# Side-chain replacements in a minibinder against a bacterial amidinotransferase

Target, a bacterial amidinotransferase: MFSAAGFTHAIVRKPGLNFADGITTAALGTPDYATVLDQHAAYISTLQQLGLTVIELDPLPAHPDAHFVEDPAVIVPEVAVLANMGAPARQGEEAAMAPVLAKYRALVHVEPPGTFDGGDVLVVEKHCMIGLSERTNQCGARQLGETLARYGYRWDAIPVGAGLHFKSSVNYVGKNALLIDATFVDHPAFAGYDNLVIDPDEAYAANTLWINGHLLMPAGFPKTKAQLATLEQPIIELETSELRKMDGGLTCLSLRF

Starting binder: MIEFEFTDEEEAKALSARLRELAAEEAAENGLDDGDGASAYMIIYETKYDGDTPTYYVTVSRR

Structure prediction before any mutation:
Amino acid sequence: MFSAAGFTHAIVRKPGLNFADGITTAALGTPDYATVLDQHAAYISTLQQLGLTVIELDPLPAHPDAHFVEDPAVIVPEVAVLANMGAPARQGEEAAMAPVLAKYRALVHVEPPGTFDGGDVLVVEKHCMIGLSERTNQCGARQLGETLARYGYRWDAIPVGAGLHFKSSVNYVGKNALLIDATFVDHPAFAGYDNLVIDPDEAYAANTLWINGHLLMPAGFPKTKAQLATLEQPIIELETSELRKMDGGLTCLSLRF
Amino acid sequence: MIEFEFTDEEEAKALSARLRELAAEEAAENGLDDGDGASAYMIIYETKYDGDTPTYYVTVSRR
């Protein structure tokens, strides 16, 4: 399914009026709600232009981070796996995802004491790379990885260290290439890929999303754009200024399947 | 592999939680670290839908 022919659907959730109350380490100021909505709408329009049917969910008033729908679940052709979220404030978001995911997949539930956030989970074809972080522990990674192994996936657990999710630092960019933070250079899980090492001055641009042969990247990162251009795939730049204030990137805004 | 089927979500969750506790006790008795799923057993809690009707499954298998 995660072949070049790719994705047909995306699930997104509209940012709620309380999104500025979400978890952040960015220290980049308070996001502007009207601008968040414009940036989110442009993201949805781009997914639609790329041929995806977009399923738009309403905000969750109890969960200011709920528009980051990548975190509550992992979805692959064979199954959807609901997280036990690592951050207490986000627990319960996975239950809100269950009805929409159930229309497309059987659901497997990661259970205590295991935790994971989908932002720590990178799936490339039949390879599942799971970041071990403050949000995703080894028990959760094992439950997720063993579930996918039943369907022929191989999986690797990769220490991420302190900080945000694995996919803040590592993403698949097509053409058997990973866009990676320098701290992951030579990691054995990446041995089968070509690695593009991001310049530290442009670290946020690791939040690049590959969809159906196109690269969606945050606007304003010319070094990273030049690196990605070597892959000879169409590049679409999107404004993400307000999402970045809440530690969000392009991969965080949807589940693609 | 042994699979238990339920129509009641709370019964399925209770069995899954109890099975994880038993697996952890066995692992501790055998000198294994079980806080991260290292026990001799894999427990999977799964929900499948027929239309809007869920059925809940708890699967136990030996690693």
């Amino acid at each position: 399914m995660f072949s070049a022919a790719g994705f047909t659907h995306a699930i997104v959730r509209k940012p709620g009026l309380n999104f500025a109350d979400g978890i952040t380490t960015a220290a980049l100021g308070t996001p502007d709600y009207a601008t968040v909505l414009d940036q989110h709408a442009a993201y949805i329009s781009t997914l639609q232009q790329l041929g995806l049917t977009v399923i738009e969910l309403d905000p969750l008033p109890a969960h200011p981070d709920a528009h980051f729908v990548e975190d509550p679940a992992v979805i692959v052709p064979e199954v959807a796996v609901l997280a036990n979220m690592g951050a207490p404030a986000r627990q319960g978001e996975e239950a809100a995802m269950a009805p929409v995911l159930a229309k497309y997949r059987a659901l497997v539930h990661v259970e205590p004491p295991g935790t994971f956030d989908g932002g720590d989970v990178l799936v490339v074809e039949k390879h599942c790379m799971i970041g071990l972080s403050e949000r995703t522990n080894q028990c959760g990674a094992r439950q997720l990885g063993e579930t996918l192994a039943r369907y022929g996936y191989r999986w690797d657990a990769i220490p991420v260290g302190a900080g945000l999710h694995f996919k803040s630092s590592v993403n698949y960019v097509g053409k058997n290439a990973l866009l990676i933070d320098a701290t992951f250079v030579d990691h054995p899980a990446f041995a089968g890929y070509d690695n593009l090492v991001i310049d530290p001055d442009e670290a946020y641009a690791a939040n690049t999303l590959w969809i159906n042969g196109h690269l969606l990247m945050p606007a304003g990162f010319p070094k990273t754009k030049a690196q990605l251009a070597t892959l000879e795939q169409p590049i679409i730049e999107l404004e993400t200024s307000e999402l970045r204030k809440m530690d969000g990137g392009l991969t965080c805004l949807s589940l693609r399947f | 592999m042994i699979e238990f089927e339920f129509t009641d979500e709370e019964e399925a969750k209770a069995l899954s939680a109890r099975l994880r506790e038993l697996a952890a006790e066995e692992a501790a008795e055998n000198g294994l670290d079980d806080g991260d799923g290292a026990s001799a057993y894999m427990i999977i809690y799964e929900t499948k839908y027929d239309g809007d009707t869920p059925t809940y499954y708890v699967t136990v298998s030996r690693r």

All structures and binding outcomes described here were predicted by computation, with no experimental measurements behind them.

## 1. Gly37Asp/Glu46Met/Thr59Ser

The mutant Gly37Asp/Glu46Met/Thr59Ser left predicted affinity essentially unchanged. Asp37, in a binder loop, kept the backbone hydrogen bond to target Arg142 and added contact with target Cys139. Met46, on the binder's second strand, reached target Ala106 as well as Val108, while Ser59, on the third strand, hydrogen-bonded to target Arg150. These additions brought no net benefit, and the starting binder remained the parent sequence.

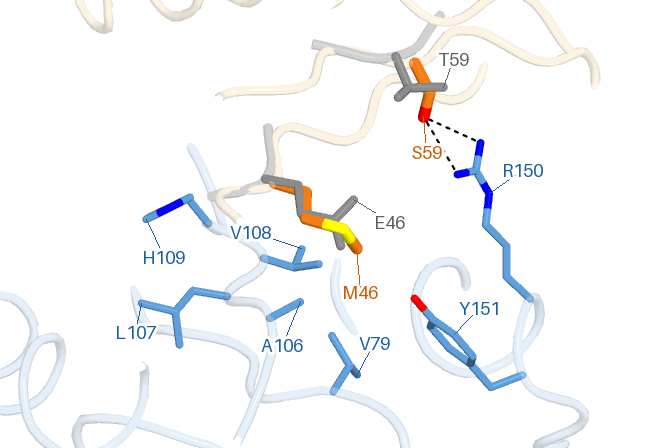
Glu46Met/Thr59Ser near target Ala106, Val108 and Arg150, with old side chains gray, new ones orange and target residues blue. Only one of the repeated predictions is pictured each time, with dashes for its possible hydrogen bonds; some don't hold up in repeat predictions, and the text doesn't count them.

## 2. Asp36Glu/Tyr45Gln

The predicted effect of Asp36Glu/Tyr45Gln was strongly negative. In the parent sequence, loop residue Asp36 lay against target Gln138 and Cys139 and made a backbone hydrogen bond to Arg142. Binder Tyr45, on the second strand, paired its backbone with target His109 and rested against His109 and Glu111. The mutant could not be placed reliably on the target, and neither replacement could be blamed alone.

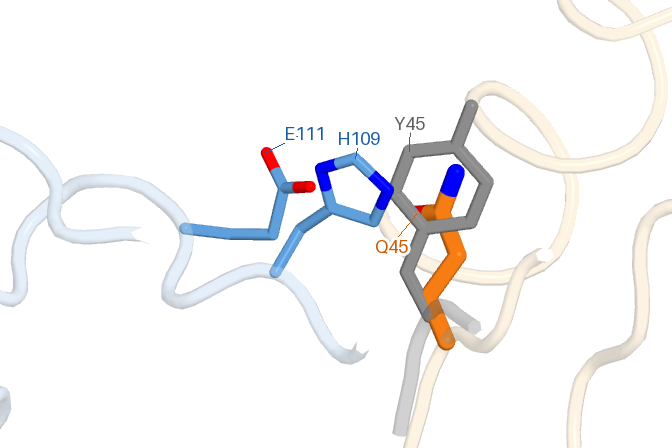
Tyr45Gln beside target His109 and Glu111.

## 3. Met42Tyr/Tyr45Asn

Met42Tyr/Tyr45Asn gave much lower predicted affinity. A rigid ring replaced the flexible second-strand methionine that had touched target Glu146, and a short amide replaced the ring at binder position 45. Either might have spoiled the fit, but no dependable complex emerged to show how.

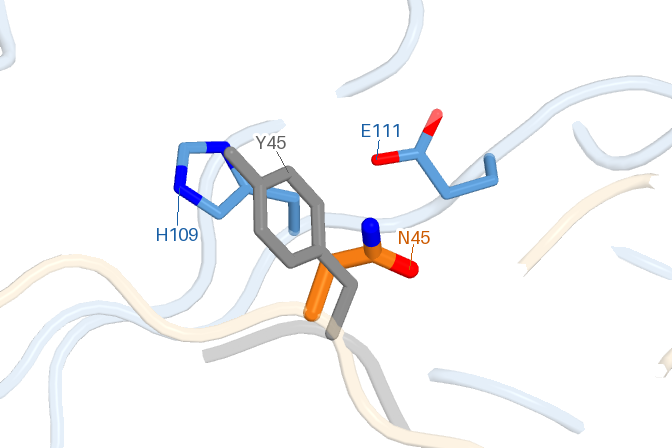
Tyr45Asn with target His109 and Glu111.

## 4. Gly35Phe/Tyr45Asn/Tyr49Leu

For Gly35Phe/Tyr45Asn/Tyr49Leu, predicted affinity was lower. Phe35 gave the binder loop a new contact with target Pro113, and Leu49 preserved the contact with target Ala102. Asn45, however, only grazed the target strand and lost the backbone pairing with His109. Hydrogen bonds from binder Thr47 to His109 and from binder Arg20 to target Gln143 also disappeared, suggesting a loosening that the new loop contact could not offset.

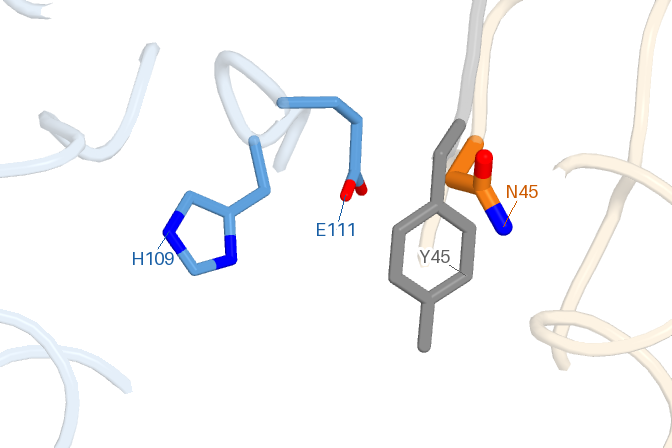
Tyr45Asn opposite target His109 and Glu111.

## 5. Ser16Ala/Tyr45Arg/Tyr49Val

Ser16Ala/Tyr45Arg/Tyr49Val had a large negative predicted effect. Alanine removed the hydroxyl with which Ser16, in the binder's first helix, could hydrogen-bond to target Glu111, and valine shortened the side chain facing target Ala102. Arg45 offered a positive charge near Glu111, but without a credible model of the complex its contribution remained unknown.

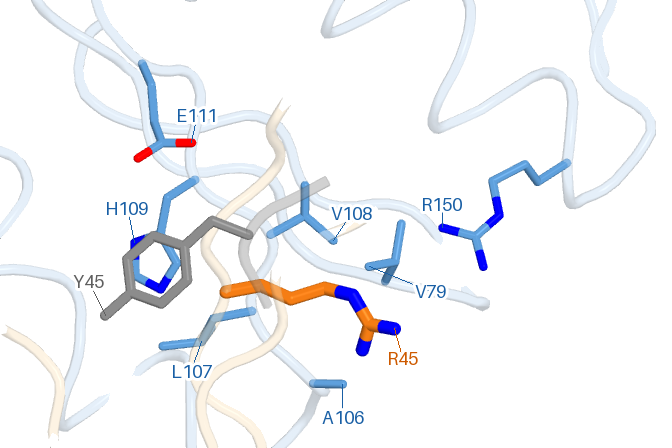
Tyr45Arg near target His109 and Glu111, with the mutant laid onto the pose of the parent sequence.

## 6. Arg20Ile/Met42Glu/Glu46Leu

Predicted affinity was far lower with Arg20Ile/Met42Glu/Glu46Leu. Binder Arg20, in the first helix, had formed a salt bridge with target Glu111 and a hydrogen bond to Gln143, neither possible for an isoleucine side chain. Glu42 may also have repelled target Glu146. Leu46 seemed chemically suited to target Val108, but no reliable binding arrangement was found.

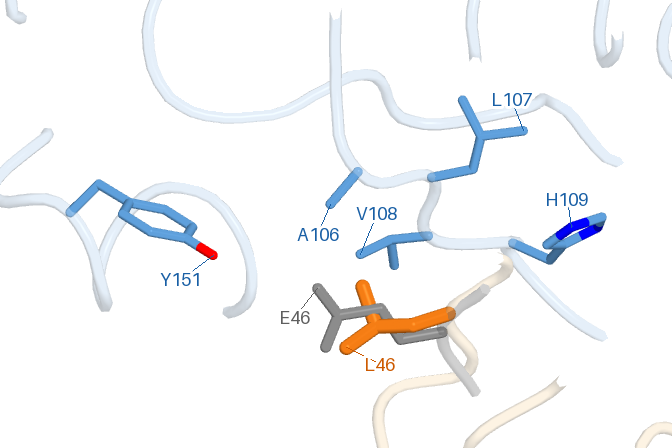
Glu46Leu near target Ala106 and Val108.

## 7. Met42Arg/Glu46Met/Lys48Val

The replacements Met42Arg/Glu46Met/Lys48Val were sharply negative in their predicted effect. All lay on the binder's second strand, where the original residues had touched target Glu146, Val108 and Ala106, respectively. The mutant's placement was uncertain, and the old contacts did not explain the loss, since each new side chain appeared compatible with its neighbor.

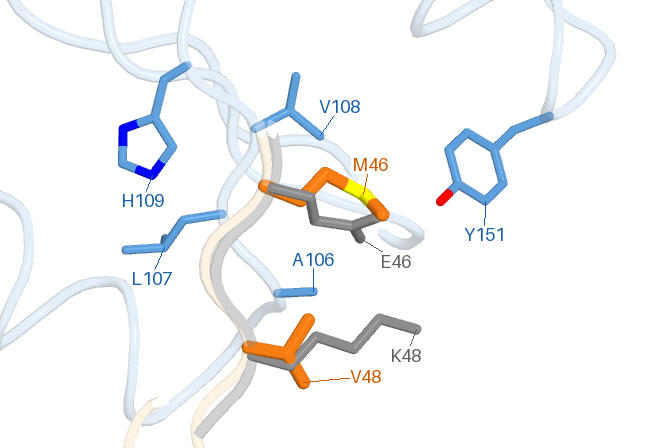
Glu46Met/Lys48Val near target Ala106 and Val108, superimposed on the pose of the parent sequence.

## 8. Met42Gln/Tyr45Arg

Met42Gln/Tyr45Arg gave much higher predicted affinity and became the parent sequence. Gln42 stayed against target Glu146. Arg45 preserved tyrosine's backbone pairing and its contacts with target His109 and Glu111, and added a salt bridge to Glu111, although binder Arg20 lost its hydrogen bond to target Gln143.

Arginine plausibly suited this site because its long stem supplied packing while its tip complemented the acid. Yet Gln42 might have shared the credit, and the same arginine had not rescued mutant 5, which lacked Ser16 and Tyr49.

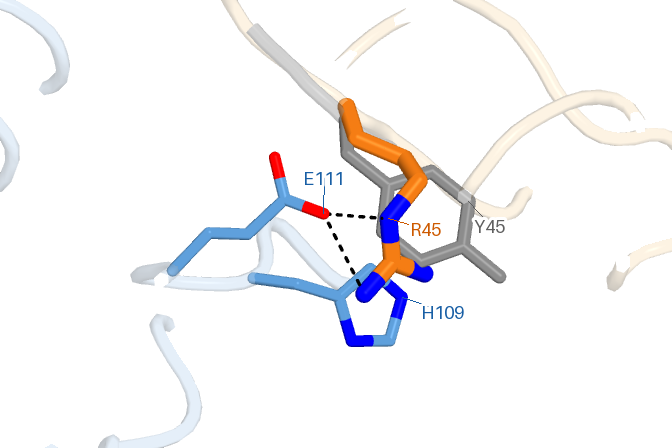
Tyr45Arg beside target His109 and Glu111.

## 9. Arg20Glu/Gln42Gly/Arg63Thr

Against the new parent sequence, Arg20Glu/Gln42Gly/Arg63Thr had a strongly negative predicted effect. Binder position 20 exchanged its salt bridge with target Glu111 for one with Arg142, and binder Asp36 lost its backbone hydrogen bond to that arginine. Gly42 and the C-terminal Thr63 scarcely reached target Glu146, where Gln42 had packed and Arg63 had formed a salt bridge. One new ion pair apparently could not repay losses at both target glutamates.

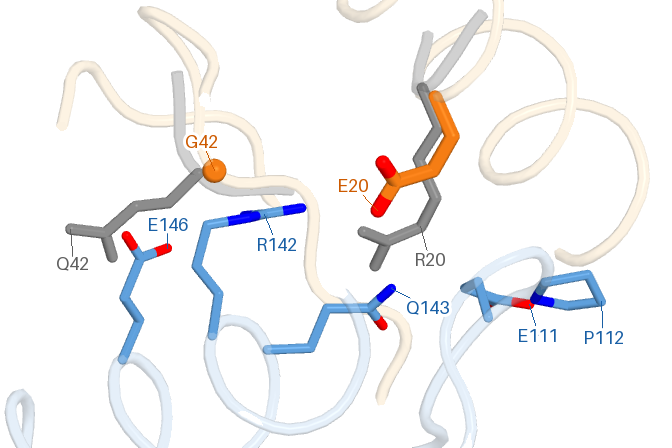
Arg20Glu/Gln42Gly with target Glu111, Arg142 and Glu146.

## 10. Ala38Ser/Arg45His/Arg63Ala

With Ala38Ser/Arg45His/Arg63Ala, predicted affinity was much lower. His45 kept the backbone pairing and packing but made a hydrogen bond to target Glu111 in place of the salt bridge, and Ala63 gave up the bridge to target Glu146. In the binder loop, Ser38 gained a hydrogen bond to target Arg142 while Asp36 and Gly37 lost theirs. Weaker charge pairing was a likely contributor.

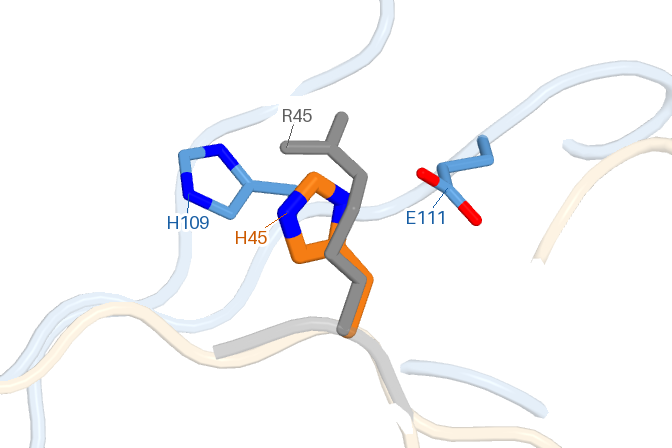
Arg45His beside target His109 and Glu111.

## 11. Ser16Val/Ala38Lys/Arg45His

A large negative predicted effect followed Ser16Val/Ala38Lys/Arg45His. Target Glu111 was deprived of both the binder's Ser16 hydroxyl and its Arg45 charge, while Lys38 introduced a positive charge near target Arg142. These were plausible causes only, because the modelling yielded no trustworthy complex.

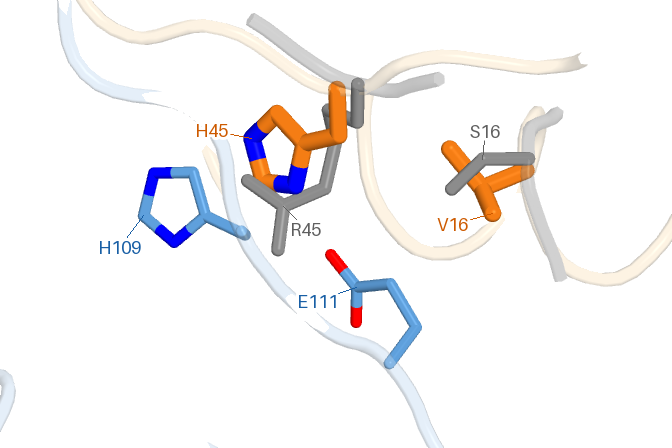
Ser16Val/Arg45His near target His109 and Glu111.

## 12. Gly31Asp/Glu46Leu/Thr47Ile

Gly31Asp/Glu46Leu/Thr47Ile lowered predicted affinity greatly. Binder loop position 31 still made no lasting contact, and Leu46 touched target Ala106 and Val108 as glutamate had. Ile47 kept the backbone pairing with target Leu107 but, lacking a hydroxyl, lost the hydrogen bond to His109. Binder Ser16 also lost its hydrogen bond to target Glu111, and Arg45 its packing there, despite gains elsewhere at target Thr147 and Arg150. Thr47 may therefore have helped align this region, although it was never replaced alone.

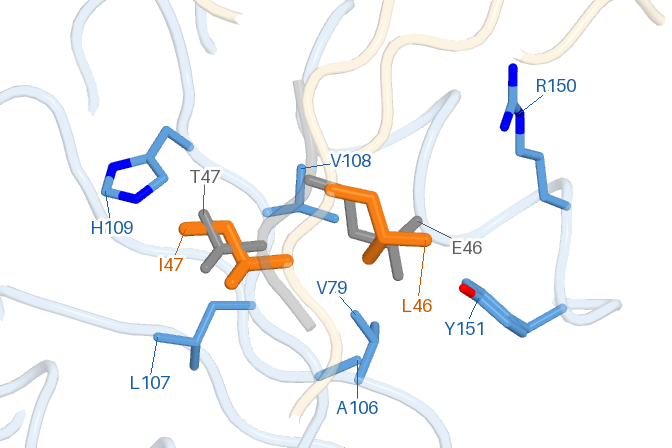
Glu46Leu/Thr47Ile along target Ala106, Leu107, Val108 and His109.

## 13. Ser16Lys/Arg45Glu/Glu46Arg

The predicted effect of Ser16Lys/Arg45Glu/Glu46Arg was severely negative. Glu45 reversed the charge facing target Glu111, Lys16 replaced a small hydrogen-bonding partner of that residue, and Arg46 put a bulky cation by the nonpolar target Ala106 and Val108. Repulsion from Glu111 was a reasonable suspicion, but the mutant had no well-defined bound position.

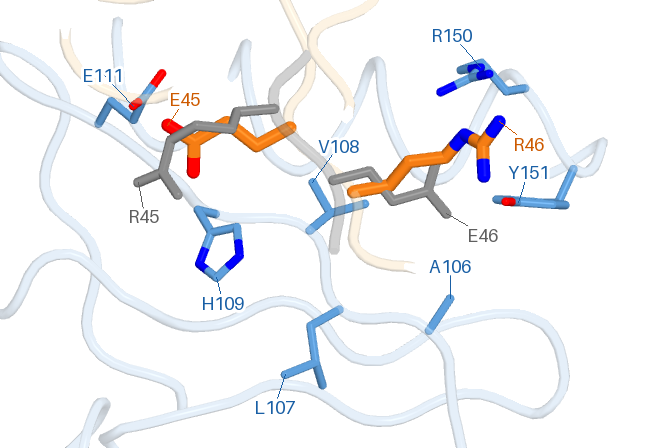
Arg45Glu/Glu46Arg near target Val108, His109 and Glu111, overlaid on the pose of the parent sequence.

## 14. Asp36Glu/Arg45Ile

Predicted affinity was far lower for Asp36Glu/Arg45Ile. Glu36 lengthened the loop side chain that had rested against target Gln138, and the branched, uncharged Ile45 could not form a salt bridge with target Glu111. No convincing complex was obtained. As in mutant 2, the effect of Asp36Glu could not be separated from that at position 45.

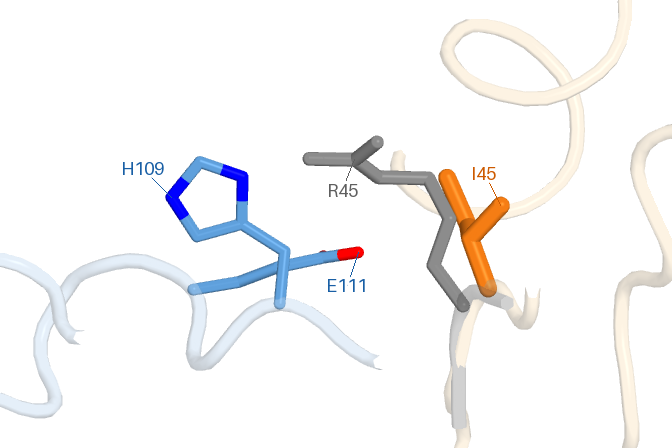
Arg45Ile with target His109 and Glu111.

## 15. Arg20Glu/Gln42Phe/Ile44Val

Arg20Glu/Gln42Phe/Ile44Val had a strongly negative predicted effect. Phe42 spread across target Glu146, Thr147 and Arg150, whereas the smaller Val44 kept contact with target Val108 but lost Arg150. Glu20 made no stable contact, forfeiting the salt bridge to target Glu111, and binder Gly37 lost its hydrogen bond to target Arg142. Together with mutants 6 and 9, this suggested that Arg20 mattered, though all three also altered position 42.

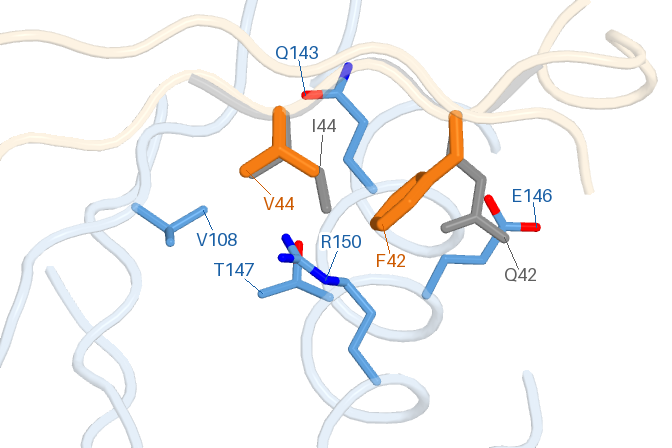
Gln42Phe/Ile44Val near target Val108, Glu146, Thr147 and Arg150.

## 16. Glu46Met/Thr59Ser/Arg63Lys

The predicted effect of Glu46Met/Thr59Ser/Arg63Lys was positive, and this mutant became the parent sequence. Met46 offered a nonpolar side chain to target Ala106 and Val108, while Ser59 only brushed target Arg150. Lys63 kept the salt bridge to target Glu146, packed against it, and avoided arginine's close approach to the like-charged target Arg142. Binder Gln42 gained contact with Arg150, although Gly37 lost its hydrogen bond to Arg142. Because Glu46Met/Thr59Ser had brought no gain in mutant 1, Lys63 was a plausible source of the improvement, but the differing backgrounds left this unproven.

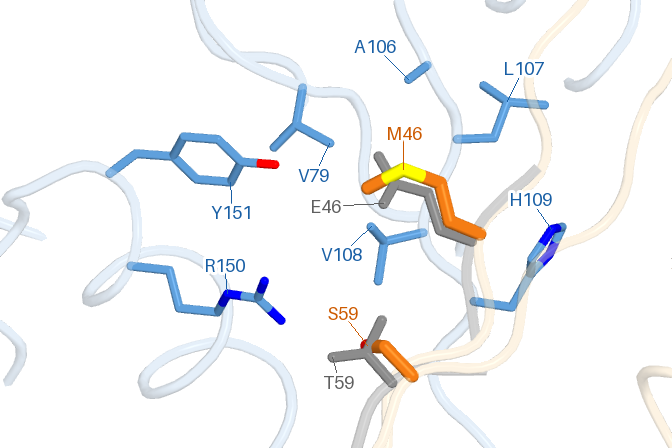
Glu46Met/Thr59Ser with target Ala106, Val108 and Arg150.

## The final design and the target's preferences

The best design carried Met42Gln/Tyr45Arg/Glu46Met/Thr59Ser/Arg63Lys. Its interface was modelled with confidence, and its predicted affinity was much higher than that of the starting binder.

Final binder: MIEFEFTDEEEAKALSARLRELAAEEAAENGLDDGDGASAYQIIRMTKYDGDTPTYYVSVSRK

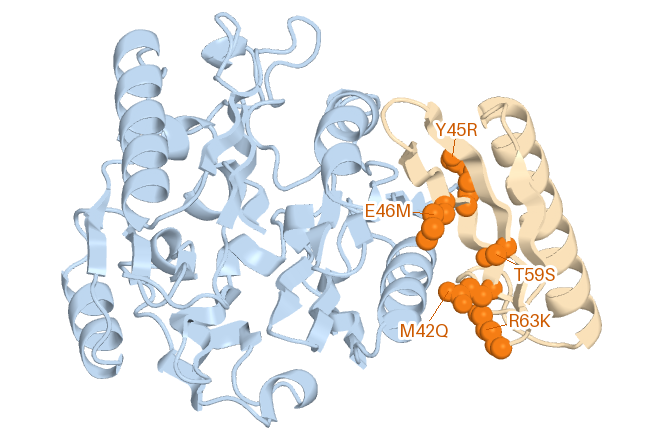
The final complex, with the target pale blue, the binder pale orange and side chains that differ from the start as orange spheres.

The predictions favored a binder strand paired through the backbones of positions 45 and 47 with target His109 and Leu107. Along that strand, the best design had Thr47 hydrogen-bonded to His109, nonpolar Ile44 and Met46 against target Val108, and Lys48 and Tyr49 against target Ala106 and Ala102.

Around this pairing, they favored positive and polar partners for two target acids: binder Arg45, Arg20 and Ser16 for Glu111, and binder Gln42 and Lys63 for Glu146, with Asp36 holding the loop against target Arg142. Mutants that removed or reversed those positive charges, put shorter side chains at position 45, or discarded the hydroxyl at 16 or 47 were disfavored, even when they gained contacts elsewhere. Since every mutant combined replacements, these preferences were better supported as a set than individually.